# Nanobody replacements at a strand and helix of a ubiquitin-like domain

A tyrosine on a β-strand is the most distinctive residue of this site, which also takes in isoleucines, charged side chains and one face of a neighbouring helix. The target is a ubiquitin-like domain-containing protein from Paramecium sonneborni, and the binder is a nanobody of 124 residues. All structures and binding effects described here are model predictions, and experiments might show something different.

Target sequence: MNQNITLLISCQEKGKIYNIEIDADSLVEELIAEFTELLNASNQSVSFLYHQRRLEPKQSFRSQGVVKGSQLELILKHHGGYIIFNQNE

Starting nanobody: QVQLVESVGGLVQPGDSLRLSCAASGPIVFVGLKAWFRQVPGKEREFVSHINVDGRADYADSVEGRFTISRDSAKRTVYLQMNTLAPEDTAAYYCAATLEYDEDPYRSEGFSSWGQGTLVTVSS

Predicted complex (target, then binder):
Amino acid sequence: MNQNITLLISCQEKGKIYNIEIDADSLVEELIAEFTELLNASNQSVSFLYHQRRLEPKQSFRSQGVVKGSQLELILKHHGGYIIFNQNE
Amino acid sequence: QVQLVESVGGLVQPGDSLRLSCAASGPIVFVGLKAWFRQVPGKEREFVSHINVDGRADYADSVEGRFTISRDSAKRTVYLQMNTLAPEDTAAYYCAATLEYDEDPYRSEGFSSWGQGTLVTVSS
Repeated sequence: MNQNITLLISCQEKGKIYNIEIDADSLVEELIAEFTELLNASNQSVSFLYHQRRLEPKQSFRSQGVVKGSQLELILKHHGGYIIFNQNE
Repeated sequence: QVQLVESVGGLVQPGDSLRLSCAASGPIVFVGLKAWFRQVPGKEREFVSHINVDGRADYADSVEGRFTISRDSAKRTVYLQMNTLAPEDTAAYYCAATLEYDEDPYRSEGFSSWGQGTLVTVSS
């Protein structure tokens, strides 16, 4: 219940920084799914780096050492091609 | 997109109170910057209140002292307590959210997710 942590998430490809609060016991894949939808990135893979290490989707933020005020990097990779920035494409 | 769902508004008398709620639907368990805006037909949406990730709130001058924004992180819900309502508060009230750090939290353009709106009518 009161396991919420605040995160700053930078996405260089979109030129955006996000500020969120999430349950530290949530699995990373839950955030991956939400950001995939938010960014309309269904043809891409979303992953998060913490201290330059990829967070494992099937593990929680807390179990991987993510704490309140942590900064993550959001990485987009295009399946079989290059990354395309778009507003509706 | 995060889906936002406002509570049912209502018809009230001047001086009455009403509490609006806004919950995020879907599997997401995170909270970004949340706001309330309102709109009288034929006018632009106007800022009412916002609450940031750290729980700091701000208000439009026209509602400060009468309205209170709050949140319940466990329920992923934001509230607007509206006290001492007057006919000029009659409007459609919209819940809004953004996860983006450097958007303007006082302008509707700074918000990427919106509820469908709920009507609050204060009779004269």

Positions are counted sequentially along each chain, without an antibody numbering scheme. The starting nanobody has no reliably modelled position on the target. Each mutant is made from the best design so far and compared with it.

## The three loops along the strand and helix

The first mutant combines D54E in CDR2 with L99V in CDR3, and it is predicted to bind far better than the start. The nanobody now settles into a defined pose. Its V99 lies against target Y18 and I20 and forms a main-chain hydrogen bond with N19, while its E54 only grazes target T6 and N19. Valine favours extended backbone conformations, which may suit pairing with a strand, but this mutant cannot separate the effects of the two replacements. Both are carried forward.

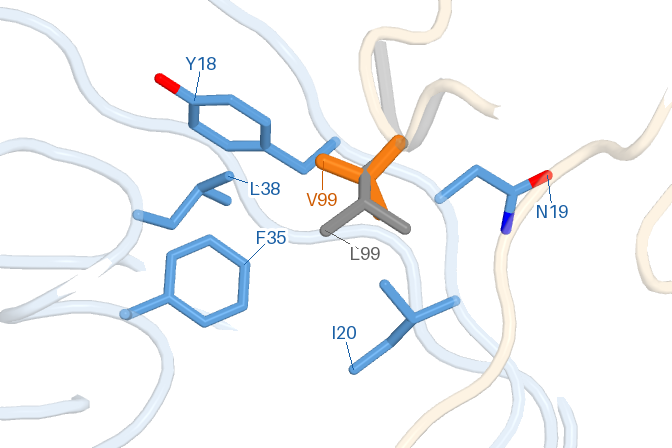
Binder L99V beside target Y18, N19 and I20, with the old side chain in gray, the new one in orange and target residues in blue. Dashes in these pictures mark polar contacts in a single prediction; the text goes by what most predictions agree on, which may be fewer bonds.

F30I in CDR1 makes the modelled interaction much weaker. Binder F30 fills a largely hydrophobic patch between strand and helix, touching target I20, I22, L31, E34 and F35. With isoleucine there, the complex cannot be placed with confidence. This design seems to depend on the reach of the ring, so F30 stays.

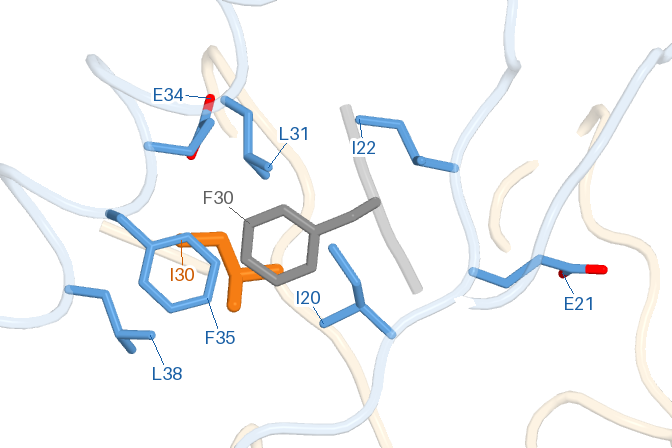
Binder F30I, laid onto the earlier design's pose, among target I20, I22, L31, E34 and F35.

With E100S in CDR3, predicted affinity decreases. Binder E100 forms a salt bridge with target K16 and rests against K16 and Y18, whereas the short, neutral serine only brushes that stretch. The pose also shifts. Binder V29 leaves target I22, E30 and E34 and gains a main-chain hydrogen bond with E21, while binder I28 moves against I22 and L31. The new contacts apparently do not make up for the lost ones, and the glutamate is kept.

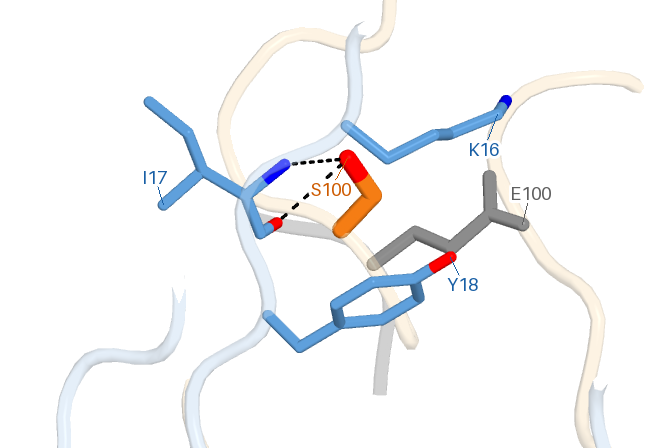
Binder E100S next to target K16, I17 and Y18.

The CDR1 double mutant I28E and F30T is predicted to bind far worse. Beforehand, binder I28 makes only glancing contact with target E34 and F30 occupies the hydrophobic patch; afterwards, no dependable pose remains. A glutamate near E34 could be repelled, and threonine offers little nonpolar surface in place of a ring. Either or both could be responsible, and neither is retained.

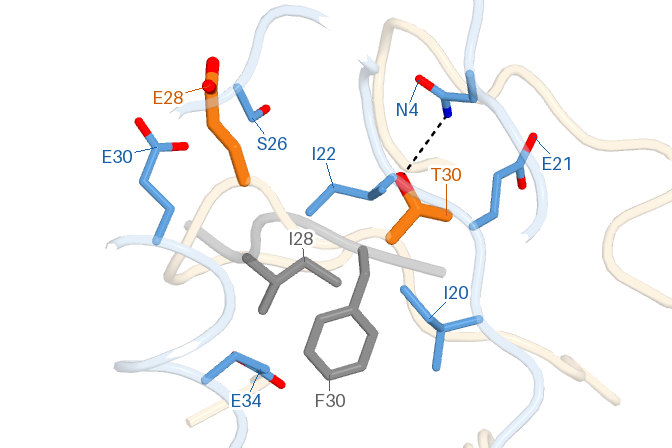
Binder I28E and F30T near target I20, I22, E30 and E34.

E54N in CDR2 weakens the modelled interaction. Binder E54 lightly touches target T6 and N19, and asparagine keeps only the faint contact with T6. The greater length or the charge of glutamate may help, although such marginal contacts say little about the cause. E54 remains.

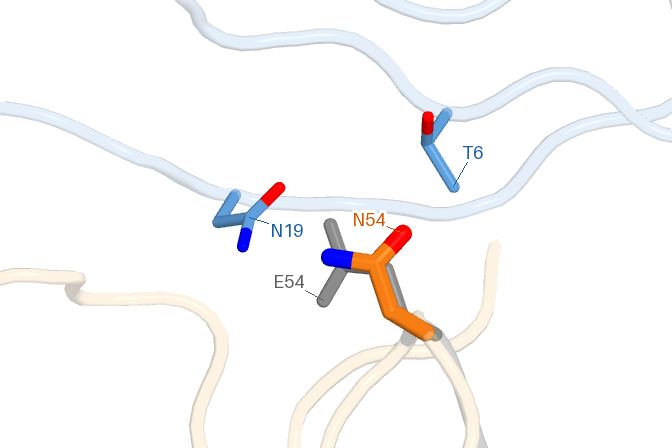
Binder E54N beside target T6 and N19.

## CDR1 and CDR2 around target E21 and I22

V29K in CDR1 leaves predicted affinity about the same. Binder V29 lies against target I22, E30, L31 and E34. The lysine mutant gives up this packing and has a hydrogen bond from its backbone to E34, with no salt bridge despite the nearby acids. The loss and gain may roughly cancel, and the best design so far keeps valine.

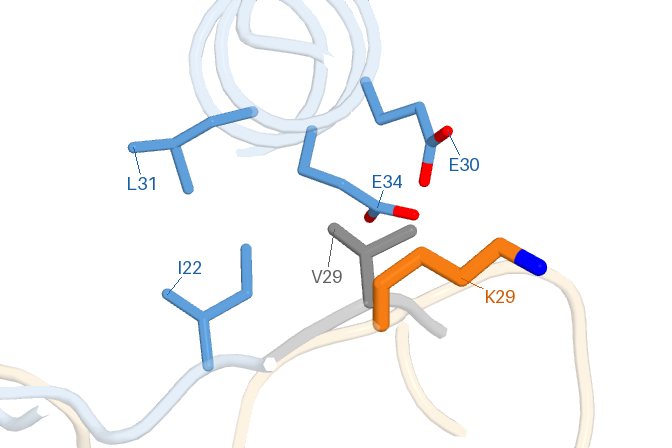
Binder V29K near target I22, E30, L31 and E34.

The next mutant, V31Q in CDR1, is predicted to bind better. Both valine and glutamine make the same main-chain hydrogen bond with target E21. The differences appear in CDR2, where binder V53 gains packing against E21 and binder E54 gains a hydrogen bond to target T6. Glutamine may therefore act indirectly, by letting the adjacent loop sit more closely. This becomes the best design so far.

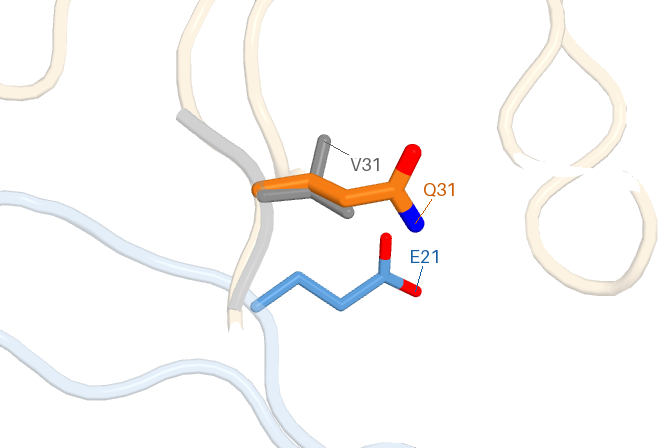
Binder V31Q alongside target E21.

Predicted affinity decreases sharply with V53K in CDR2. Binder V53 sits against target T6, N19, I20 and E21, and the lysine mutant has no well-defined placement. Although E21 offers an opposite charge, the space probably suits a compact nonpolar group better than a long, charged one. Valine is retained.

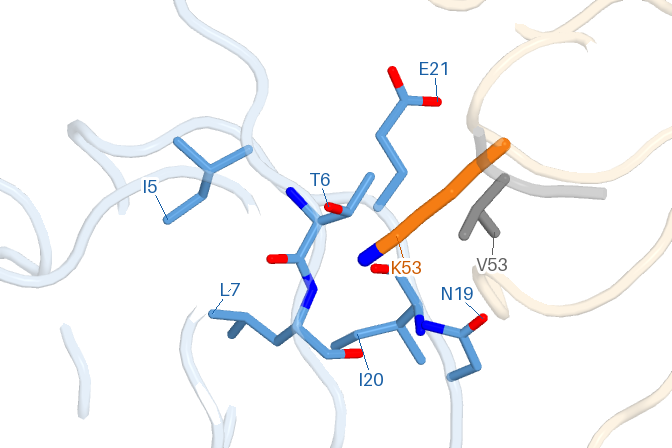
Binder V53K, laid onto the earlier design's pose, near target T6, N19, I20 and E21.

For F30G, the modelled interaction gets much weaker. Glycine removes the side chain that touches target I20, I22, L31, E34 and F35, and a credible pose is lost with it. An empty hydrophobic patch and a more flexible CDR1 are both plausible causes. The replacement is discarded.

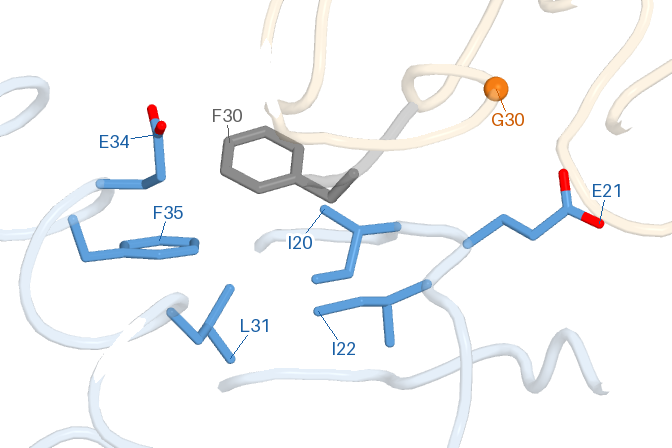
Binder F30G, laid onto the earlier design's pose, opposite target I20, I22, L31, E34 and F35.

V29M produces no appreciable change in predicted binding. In the current design, binder V29 contacts target I22, E30 and E34, and the longer methionine keeps these and also reaches L31. Together with V29K, this suggests a tolerant position where extra contact brings little benefit. V29 stays.

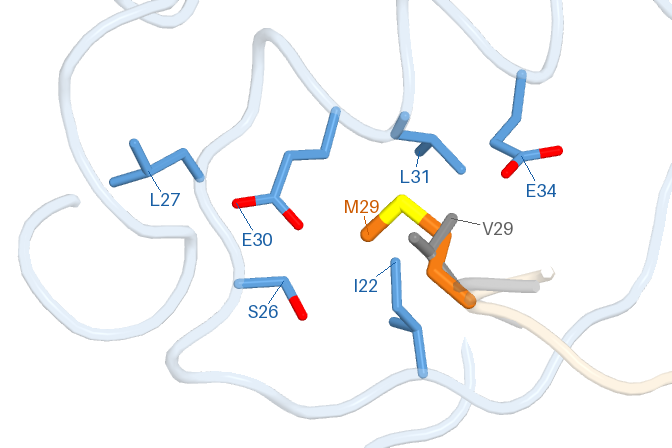
Binder V29M against target I22, E30, L31 and E34.

The F30Y mutant is predicted to bind much worse. Tyrosine adds only a hydroxyl to the ring that lies among target I20, I22, L31, E34 and F35, yet the nanobody can no longer be positioned reliably. The patch probably lacks room for that group, or a partner to compensate for its burial. Phenylalanine is kept.

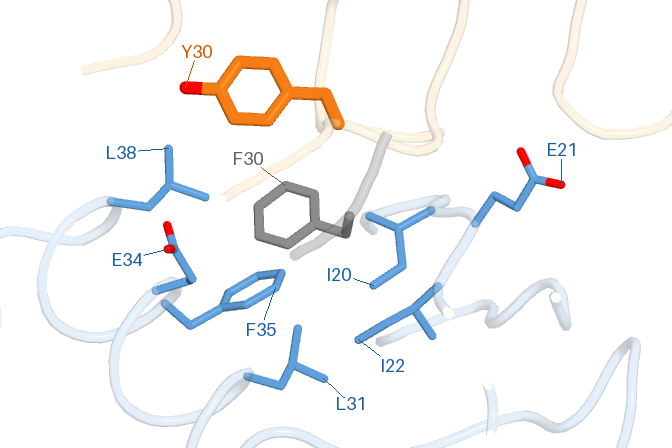
Binder F30Y, laid onto the earlier design's pose, among target I20, I22, L31, E34 and F35.

V53W brings a large decrease in predicted affinity. The fit of binder V53 against target T6, N19, I20 and E21 gives way to an uncertain pose. Since bulky tryptophan fares as poorly as charged lysine, size is the simplest shared explanation: either could hold CDR2 away from the strand. The design continues with valine.

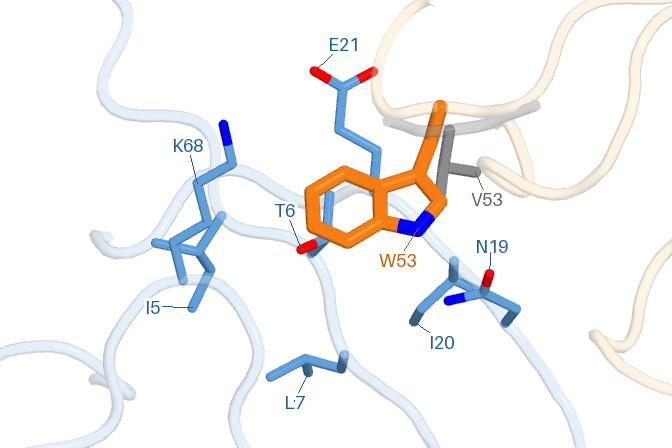
Binder V53W, laid onto the earlier design's pose, near target T6, N19, I20 and E21.

With Q31K, the modelled interaction becomes far weaker. Binder Q31 pairs with target E21 through its main chain, which lysine could also do in principle, but no trustworthy pose is found. The contacts do not explain this. As valine and glutamine both support a pose, positive charge or extra length may be unwelcome here, and Q31 remains.

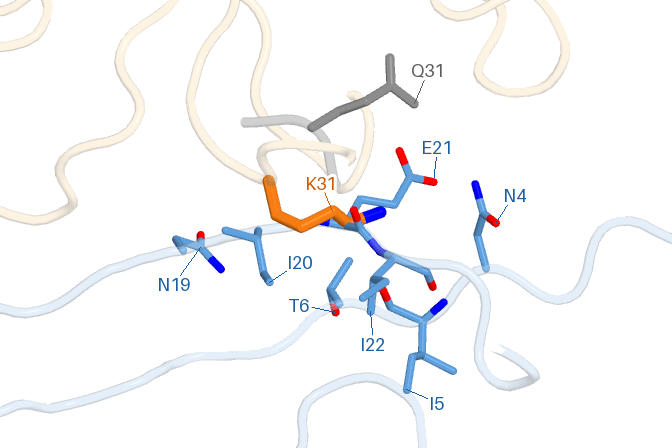
Binder Q31K, laid onto the earlier design's pose, near target N19, I20, E21 and I22.

## Target E34 and the surface around I20

I28S in CDR1 increases predicted affinity. Binder I28 hardly meets target E34, whereas serine hydrogen-bonds to it, and the backbone of binder V29 gains a hydrogen bond to E34 too. In CDR3, binder E100 loses its packing against target K16. A small hydroxyl-bearing residue seems a better partner for the helix glutamate than a branched hydrocarbon, and the mutant becomes the best design so far.

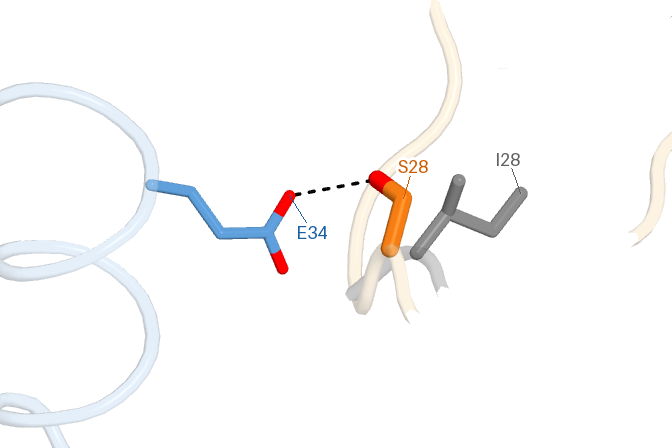
Binder I28S beside target E34.

V99L restores the original CDR3 residue and is predicted to bind worse. Leucine keeps the main-chain hydrogen bond with target N19 and the contact with I20. It also reaches target L38, and binder E100 regains its packing against K16, so lost contacts cannot account for the result. The preference of valine for a strand conformation may matter more than added surface. This supports a contribution from L99V in the first mutant, and V99 is kept.

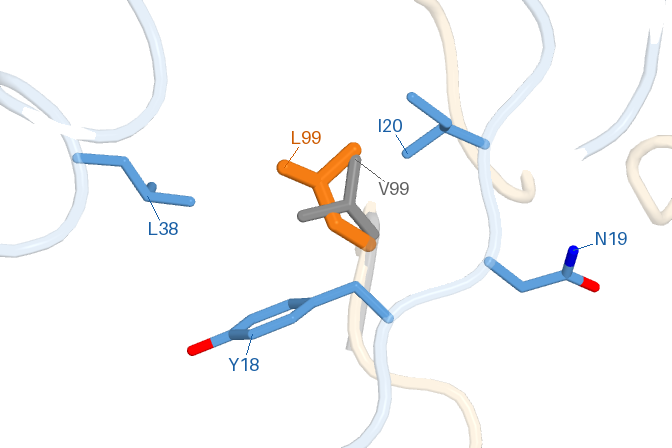
Binder V99L near target Y18, N19, I20 and L38.

F30I, now made in a design carrying S28 and Q31, strengthens the modelled interaction. Isoleucine keeps the contacts of phenylalanine with target I20, I22 and E34 but no longer reaches L31 or F35, so the contacts alone do not explain the gain. The same replacement was strongly unfavourable before V31Q and I28S. Perhaps the hydrogen bonds gained since then hold the loops in place, allowing a smaller, β-branched side chain to sit comfortably against the strand. I30 is carried forward.

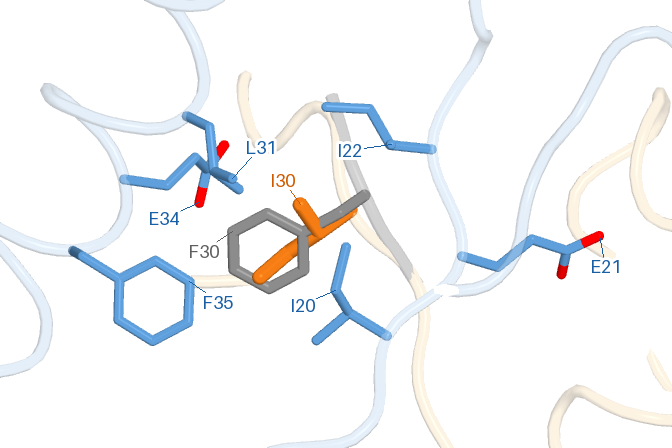
Binder F30I among target I20, I22, L31, E34 and F35.

## The whole interface

The best design overall carries I28S, F30I, V31Q, D54E and L99V. It has a confidently modelled interface and is predicted to bind far better than the starting nanobody.

Final nanobody: QVQLVESVGGLVQPGDSLRLSCAASGPSVIQGLKAWFRQVPGKEREFVSHINVEGRADYADSVEGRFTISRDSAKRTVYLQMNTLAPEDTAAYYCAATVEYDEDPYRSEGFSSWGQGTLVTVSS

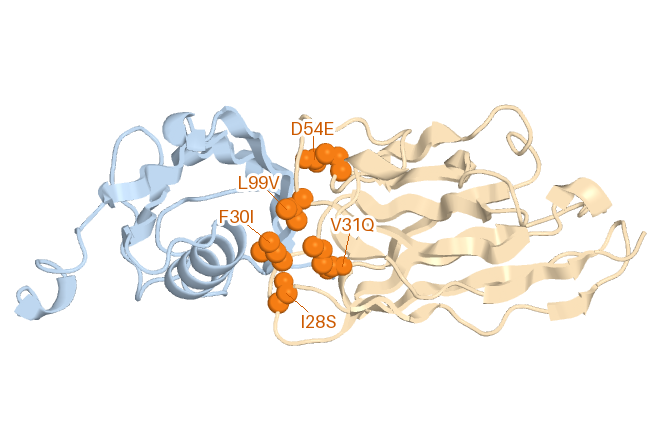
The final complex, with the target in pale blue, the binder in pale orange and the side chains that differ from the start as orange spheres.

The predictions favour a binder that follows the target strand with main-chain hydrogen bonds, from binder Y101 to target I17, V99 to N19 and Q31 to E21. Valine is preferred to leucine at 99, and neutral glutamine to valine or lysine at 31. An acidic residue at 100 suits target K16 and also lies against Y18. Binder Y101 additionally covers target L8 and I17 to N19, while framework R71 and S73 meet target E21 with a salt bridge and a hydrogen bond, respectively; these three positions were not varied.

In CDR2, the models favour a compact nonpolar residue at 53 and glutamate at 54 to reach target T6. Toward the helix, they favour a small hydrogen-bond donor at 28 for target E34 and a hydrocarbon side chain at 30 over I20 and I22, while 29 accepts valine, methionine or lysine. The choices to avoid are lysine or tryptophan at 53, lysine at 31, glycine or tyrosine at 30, asparagine at 54 and serine at 100. Position 30 also depends on its neighbours: phenylalanine is favoured in the earlier CDR1, and isoleucine once S28 and Q31 are in place.